The target is a probable uroporphyrin-III C-methyltransferase from Actinomycetes.

Target sequence: MQPTVVRVARVADPAGPADGVRVLVERLWPRGTARTAVVLDGWYRGLAPSDELRTWYGHDPSRFAEFAERYRAELRETDRAAALDRLRELAAGGPVTLLTASGSPAISQAAVLAEVLTGEG

Starting minibinder sequence: NPERRRREIPIAIANFQRRVAVAVNVFERLVRRSGGRNLRRILRHFMQELREALENFLETLAEILRQ

Predicted structure:
Amino acid sequence: MQPTVVRVARVADPAGPADGVRVLVERLWPRGTARTAVVLDGWYRGLAPSDELRTWYGHDPSRFAEFAERYRAELRETDRAAALDRLRELAAGGPVTLLTASGSPAISQAAVLAEVLTGEG
Amino acid sequence: NPERRRREIPIAIANFQRRVAVAVNVFERLVRRSGGRNLRRILRHFMQELREALENFLETLAEILRQ
Repeated sequence: MQPTVVRVARVADPAGPADGVRVLVERLWPRGTARTAVVLDGWYRGLAPSDELRTWYGHDPSRFAEFAERYRAELRETDRAAALDRLRELAAGGPVTLLTASGSPAISQAAVLAEVLTGEG
Repeated sequence: NPERRRREIPIAIANFQRRVAVAVNVFERLVRRSGGRNLRRILRHFMQELREALENFLETLAEILRQ
């Protein structure tokens, strides 16, 4: 079968043909971004990190390794299972792009989630 | 602002239509792959996604019309 392709992009980046299905995994709509400015195919708020974890992390690069471990633990909780199954089904059907409002996508929750999807797929 | 509405309302509709189409596609694939097992859970999450898509669409329209 074809390998799972999961990309990470910023919400502000223009959509491209290689993006496939574009999915937001933020709890709240990104501030300062008009809803009509974003091509969006899904919004899985329930897969976003907890408010406690997000606030603690603050996108501090020195905390990313611990953030990633704690976020992976949150993703394994029972109440995430259905949303993660839906996202895995999307990824099985073709490329998926996870959108982030972060200025540093490589240390965003989207980057961790992309690793989860490709490591388990 | 009639020009903004003429430009942005069709965009909002298209975004809503795409989101619904994706949700339906995922739902159909999950039902088929499950063989009918867990249908109640699969349906519940599908309905939640449709509800959220509609809420987002209505909020988008409200934002456009306030301008």

All structures and binding effects here are computed predictions, not measurements.

## Step 1: Val26Thr

When Val26Thr is introduced, the predicted complex is weaker. On the binder's first helix, Val26 rests against the target's Arg86, Glu89 and Leu90. Threonine trades a methyl for a hydroxyl, which may be costly to bury in this arrangement. The starting design remains the current lead.

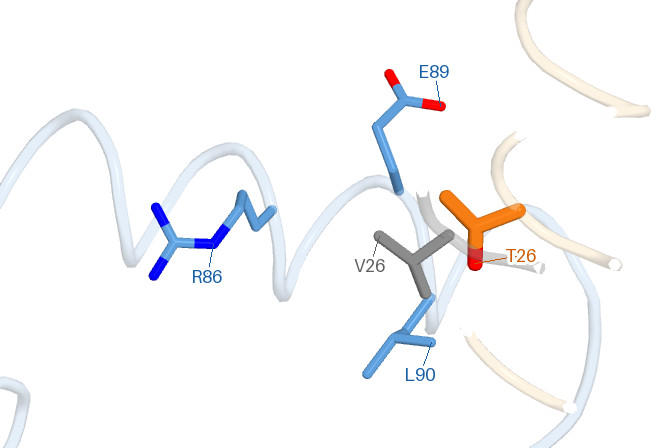
Val26Thr beside Arg86, Glu89 and Leu90, with the old side chain gray, the new one orange and target residues blue. Throughout, dashed lines are the polar contacts of just the one model drawn; the text goes by what most predictions agree on, which may be fewer bonds.

## Step 2: Asn15Tyr + Arg29Phe + Leu30Tyr

In this binder, Asn15Tyr + Arg29Phe + Leu30Tyr sharply reduces predicted binding. Binder Asn15 only grazes the target, but Arg29 and Leu30 both meet target Glu89, the arginine through a salt bridge and a backbone hydrogen bond. Phenylalanine can make neither, though the swaps cannot be judged separately.

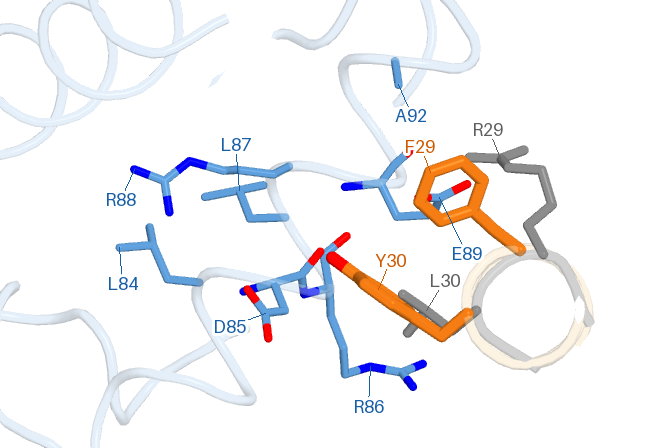
Arg29Phe and Leu30Tyr overlaid on the earlier pose, near target Arg86, Glu89 and Ala92.

## Step 3: Glu49His

If Glu49His is introduced, the computed verdict is impaired binding. Glu49, on the binder's second helix, touches target Tyr44 and pairs with target Arg86. A mostly neutral ring would give up that salt bridge and may fit poorly.

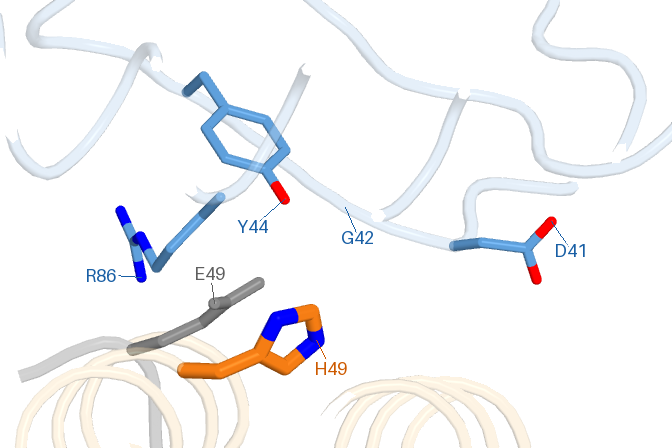
Glu49His beside target Tyr44 and Arg86.

## Step 4: Arg33Glu

The modeled complex suggests that Arg33Glu leaves binding about unchanged, so it is not kept. The salt bridge to target Glu89 disappears, while binder His45, Gln48 and Glu52 pick up target Arg86, perhaps compensating.

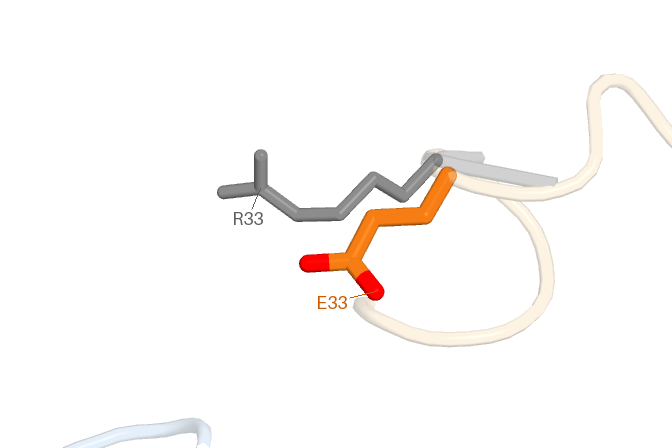
Arg33Glu, with the old binder overlaid on the new pose.

## Step 5: Leu30Phe + Ile42Ser + Glu59Ala

Assuming the binder acquires Leu30Phe + Ile42Ser + Glu59Ala, the complex is expected to be less stable. Phe30 hardly reaches target Glu89, and Ala59 touches target Arg35 without the former salt bridge. Position 42 has no lasting target contact either way, so any effect there is probably indirect.

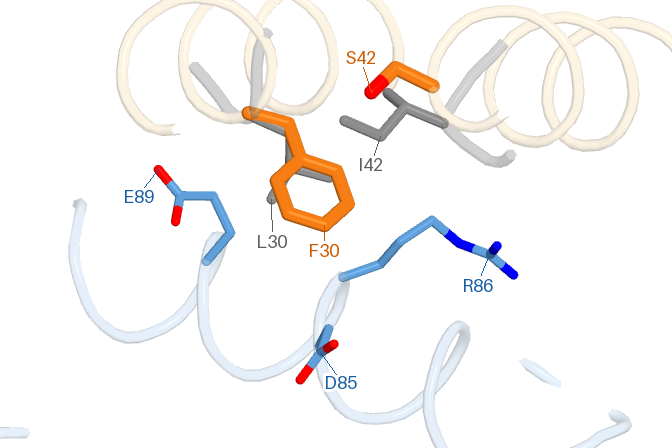
Leu30Phe and Ile42Ser with target Asp85, Arg86 and Glu89.

## Step 6: Arg41Phe + Glu59Ala + Thr60Tyr

When Arg41Phe + Glu59Ala + Thr60Tyr goes in, the modeled complex is far weaker. The first two swaps remove charges that pair with target Asp85 and Arg35, respectively. Tyrosine may also crowd Arg35 where binder Thr60 sits, but the variant cannot be placed reliably.

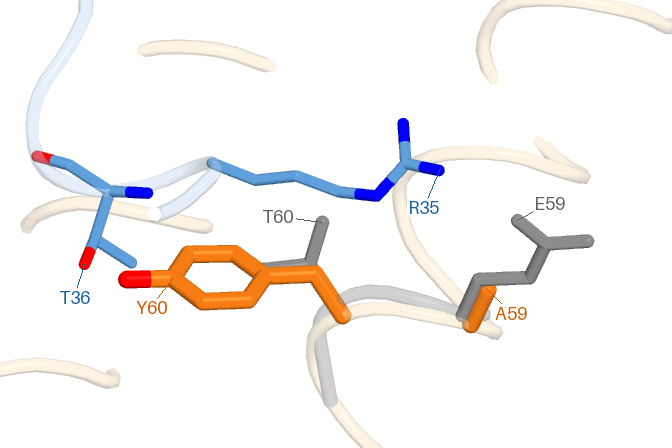
Thr60Tyr and Glu59Ala overlaid on the earlier pose, beside target Arg35 and Thr36.

## Step 7: Asn15Tyr + Arg18Leu + His45Asn

Here, Asn15Tyr + Arg18Leu + His45Asn greatly reduces predicted binding. Leucine cannot keep Arg18's salt bridge to target Asp41, and asparagine may not reach target Ala82 as His45 does. Tyr15 also appears in step 2, making it a suspect without proving it responsible.

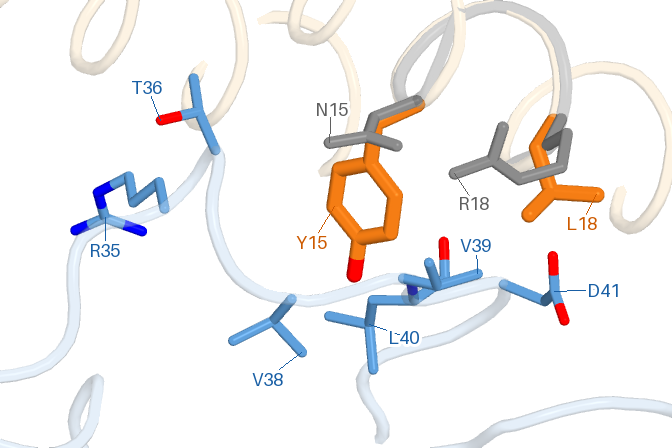
Asn15Tyr and Arg18Leu overlaid on the earlier pose, near target Thr36, Val38 and Asp41.

## Step 8: Val26Gln + Arg33Lys + Glu49Trp

If Val26Gln + Arg33Lys + Glu49Trp is introduced, the prediction is poorer binding. Lysine preserves the charge facing target Glu89, but glutamine makes the contact with target Leu90 polar, and tryptophan replaces target Arg86's acidic partner with a bulky ring. No dependable pose shows which matters most.

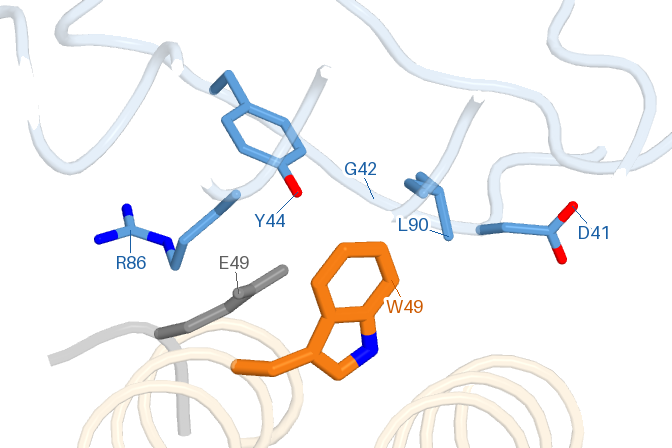
Glu49Trp near target Tyr44, Arg86 and Leu90.

## Step 9: Ile64Lys

Modeling suggests that Ile64Lys loosens binding relative to the current lead. Ile64, near the end of the binder's second helix, leans on target Thr36. A flexible, charged lysine is probably a poor substitute in this small hydrophobic contact.

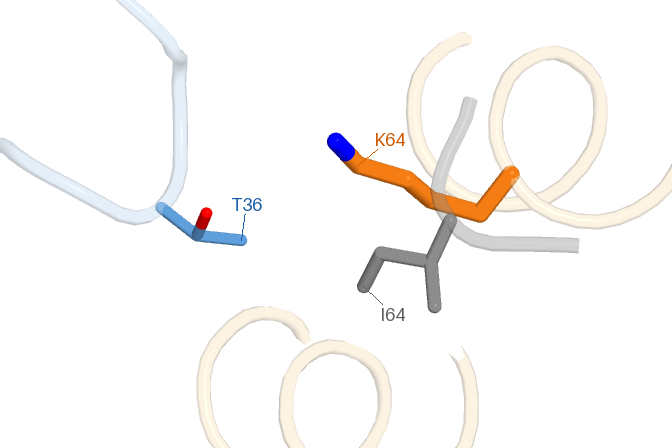
Ile64Lys beside target Thr36.

## Step 10: Arg19Asp + Arg29Tyr + Ile42Tyr

Should the binder acquire Arg19Asp + Arg29Tyr + Ile42Tyr, the complex is predicted to be less stable. Binder Arg19 lies along target Asp41, Gly42 and Trp43, so aspartate could bring like charges together. Tyr29 also forfeits the salt bridge to target Glu89, while Ile42 has no steady contact to lose. The starting design still leads.

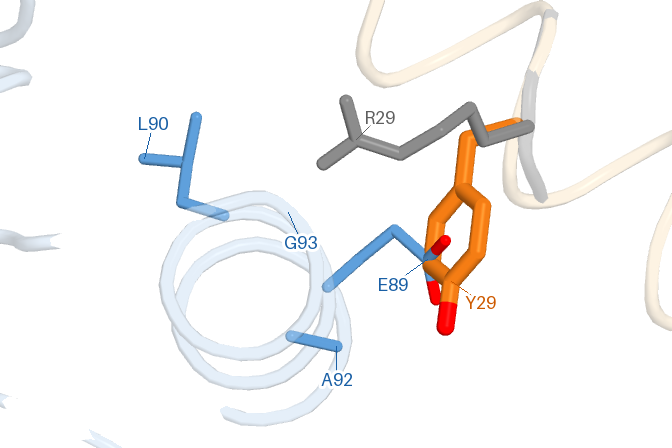
Arg29Tyr overlaid on the earlier pose, near target Glu89, Leu90 and Ala92.

## Step 11: Asn56Phe

When Asn56Phe is introduced, the predicted complex is much tighter. On the binder's second helix, Asn56 hydrogen-bonds to target Arg35 and touches Trp43. Phenylalanine gives up that bond and nestles among the target's Trp29, Arg35, Leu40 and Trp43. Burying a ring in this largely hydrophobic pocket likely explains the gain.

Elsewhere, binder Glu52 gains a salt bridge to target Arg86, and binder Val26 loses packing. This variant becomes the current lead.

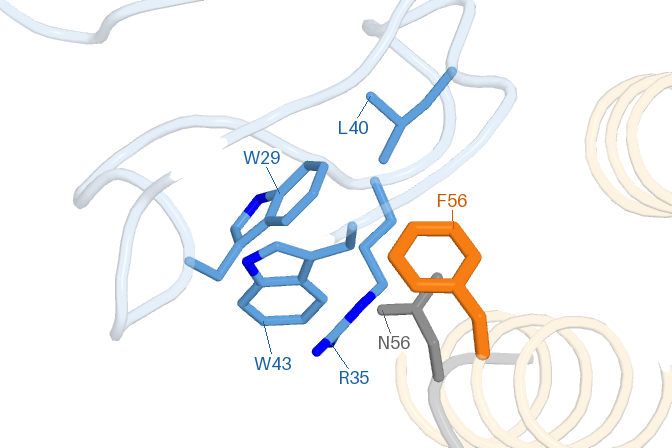
Asn56Phe among target Trp29, Arg35, Leu40 and Trp43.

## Step 12: Glu49Asn

In this binder, Glu49Asn boosts predicted binding and is carried forward. A hydrogen bond to target Arg86 replaces glutamate's salt bridge there and its hydrogen bond to target Tyr44. Binder Gln48 also settles against Arg86. With binder Glu52 already supplying a countercharge, a compact amide may suit the spot better than another acid.

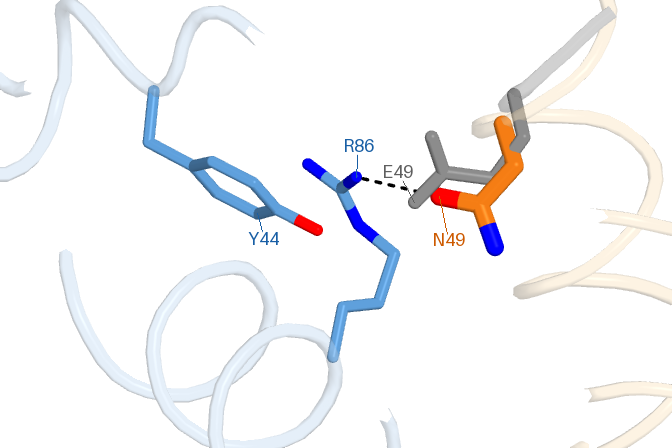
Glu49Asn beside target Tyr44 and Arg86.

## Step 13: Val26Thr + Glu59Ala + Ala62Glu

If Val26Thr + Glu59Ala + Ala62Glu is introduced, the computed verdict is improved binding, and all three join the current lead. Thr26 touches target Glu89 as well as Leu90. Ala59 sits against target Arg35, which Glu59 by now only brushes, and position 62 stays off the interface.

No single swap can take the credit. Still, Val26Thr alone was unfavorable in step 1, so its effect may depend on the surrounding residues.

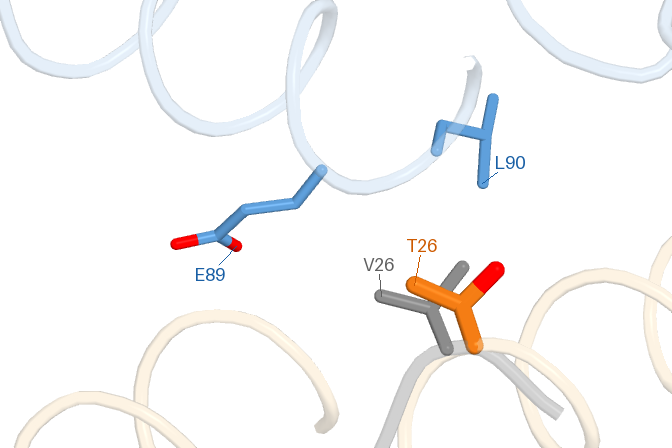
Val26Thr beside target Glu89 and Leu90.

## Step 14: Asn15Arg + Arg19Gln + Thr60Ser

The modeled complex suggests that Asn15Arg + Arg19Gln + Thr60Ser loosens binding, so the current lead stands. Arg15 gains hydrogen bonds to the target backbone at Thr36 and Val38, Gln19 does so at Leu40, and Ser60 still meets target Arg35. However, binder Arg18 loses its packing with target Val39, as do Val22 and Thr26 with target Leu90. Those losses may outweigh the new bonds.

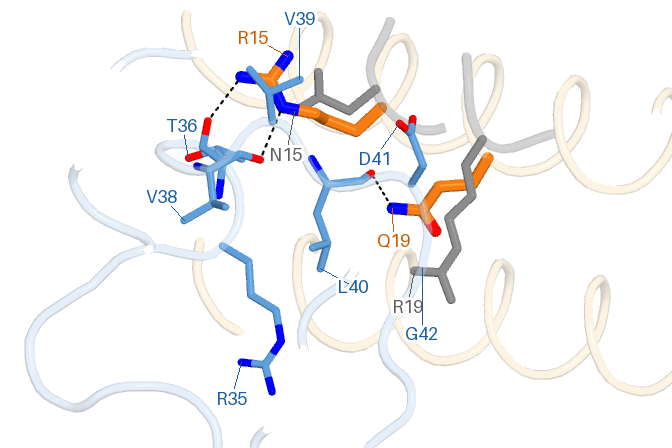
Asn15Arg and Arg19Gln near target Thr36, Val38, Val39, Leu40 and Asp41.

## Step 15: Val22Ile

Assuming the binder acquires Val22Ile, the complex is expected to be about as stable as before. The larger side chain keeps target Asp41 and exchanges target Leu90 for Val21, apparently an even trade. Valine stays.

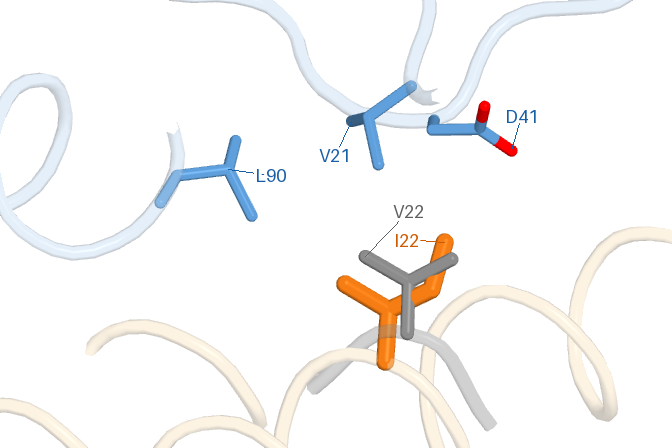
Val22Ile with target Val21, Asp41 and Leu90.

## Step 16: Arg41Lys

When Arg41Lys goes in, predicted binding is essentially no different. The salt bridge moves from target Glu89 to Asp85, suggesting that either positive side chain finds a partner on this acidic stretch. Arginine is retained.

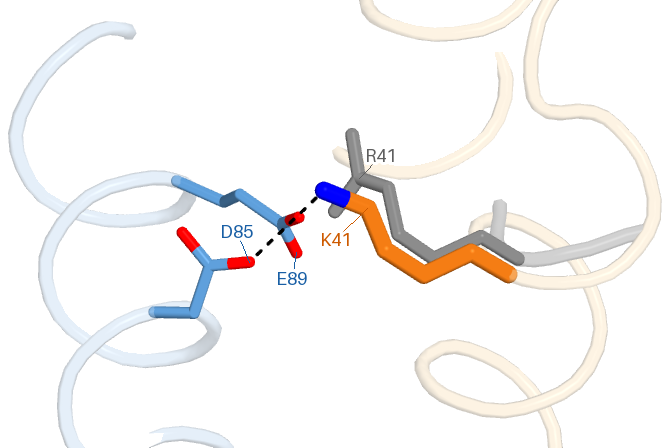
Arg41Lys with target Asp85 and Glu89.

## Step 17: Arg29Leu

In this binder, Arg29Leu does not appreciably alter predicted binding and is not adopted. Leucine keeps the contact with target Ala92 but loses the hydrogen bond to Glu89's backbone. Binder Arg33 gains one to Ala92's backbone, possibly making up the difference.

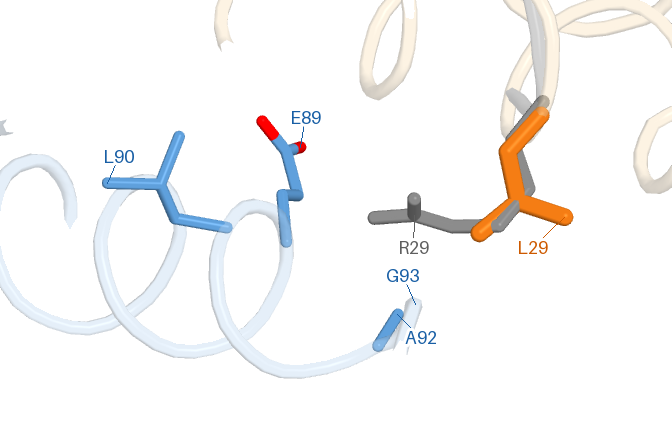
Arg29Leu near target Glu89, Leu90, Ala92 and Gly93.

## What this target wants

The best design overall carries Val26Thr + Glu49Asn + Asn56Phe + Glu59Ala + Ala62Glu and is predicted to bind far better than the start, with a confidently modeled interface.

Its sequence: NPERRRREIPIAIANFQRRVAVAVNTFERLVRRSGGRNLRRILRHFMQNLREALEFFLATLEEILRQ

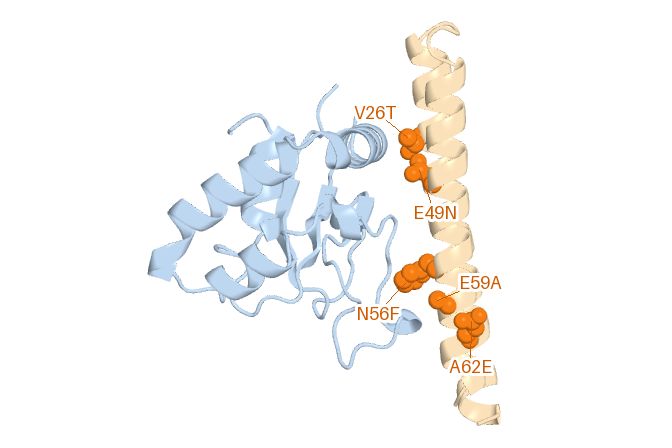
The whole final complex, with the target pale blue, the binder pale orange and side chains that differ from the start as orange spheres.

Above all, the predictions favor phenylalanine at binder position 56, against the target's Trp29, Arg35, Leu40 and Trp43. Nearby, they favor modest side chains at 59 and 60 along target Arg35, and a hydrophobic one at 64 on target Thr36.

Around that core, the preferred binder pairs Arg18 with target Asp41, Glu52 with target Arg86, Glu63 with target Arg35, and a positive residue at 41 with target Asp85 or Glu89. With Phe56 present, asparagine is favored at 49. Small branched residues at 22 and 26 cover target Leu90, while 29 accepts arginine or leucine.

The predictions argue against lysine at 64 and rings at 49. Aromatics at 15, 29 and 30 also look unpromising, though they appear only alongside other swaps, as do extra hydrogen bonds that come at the expense of packing.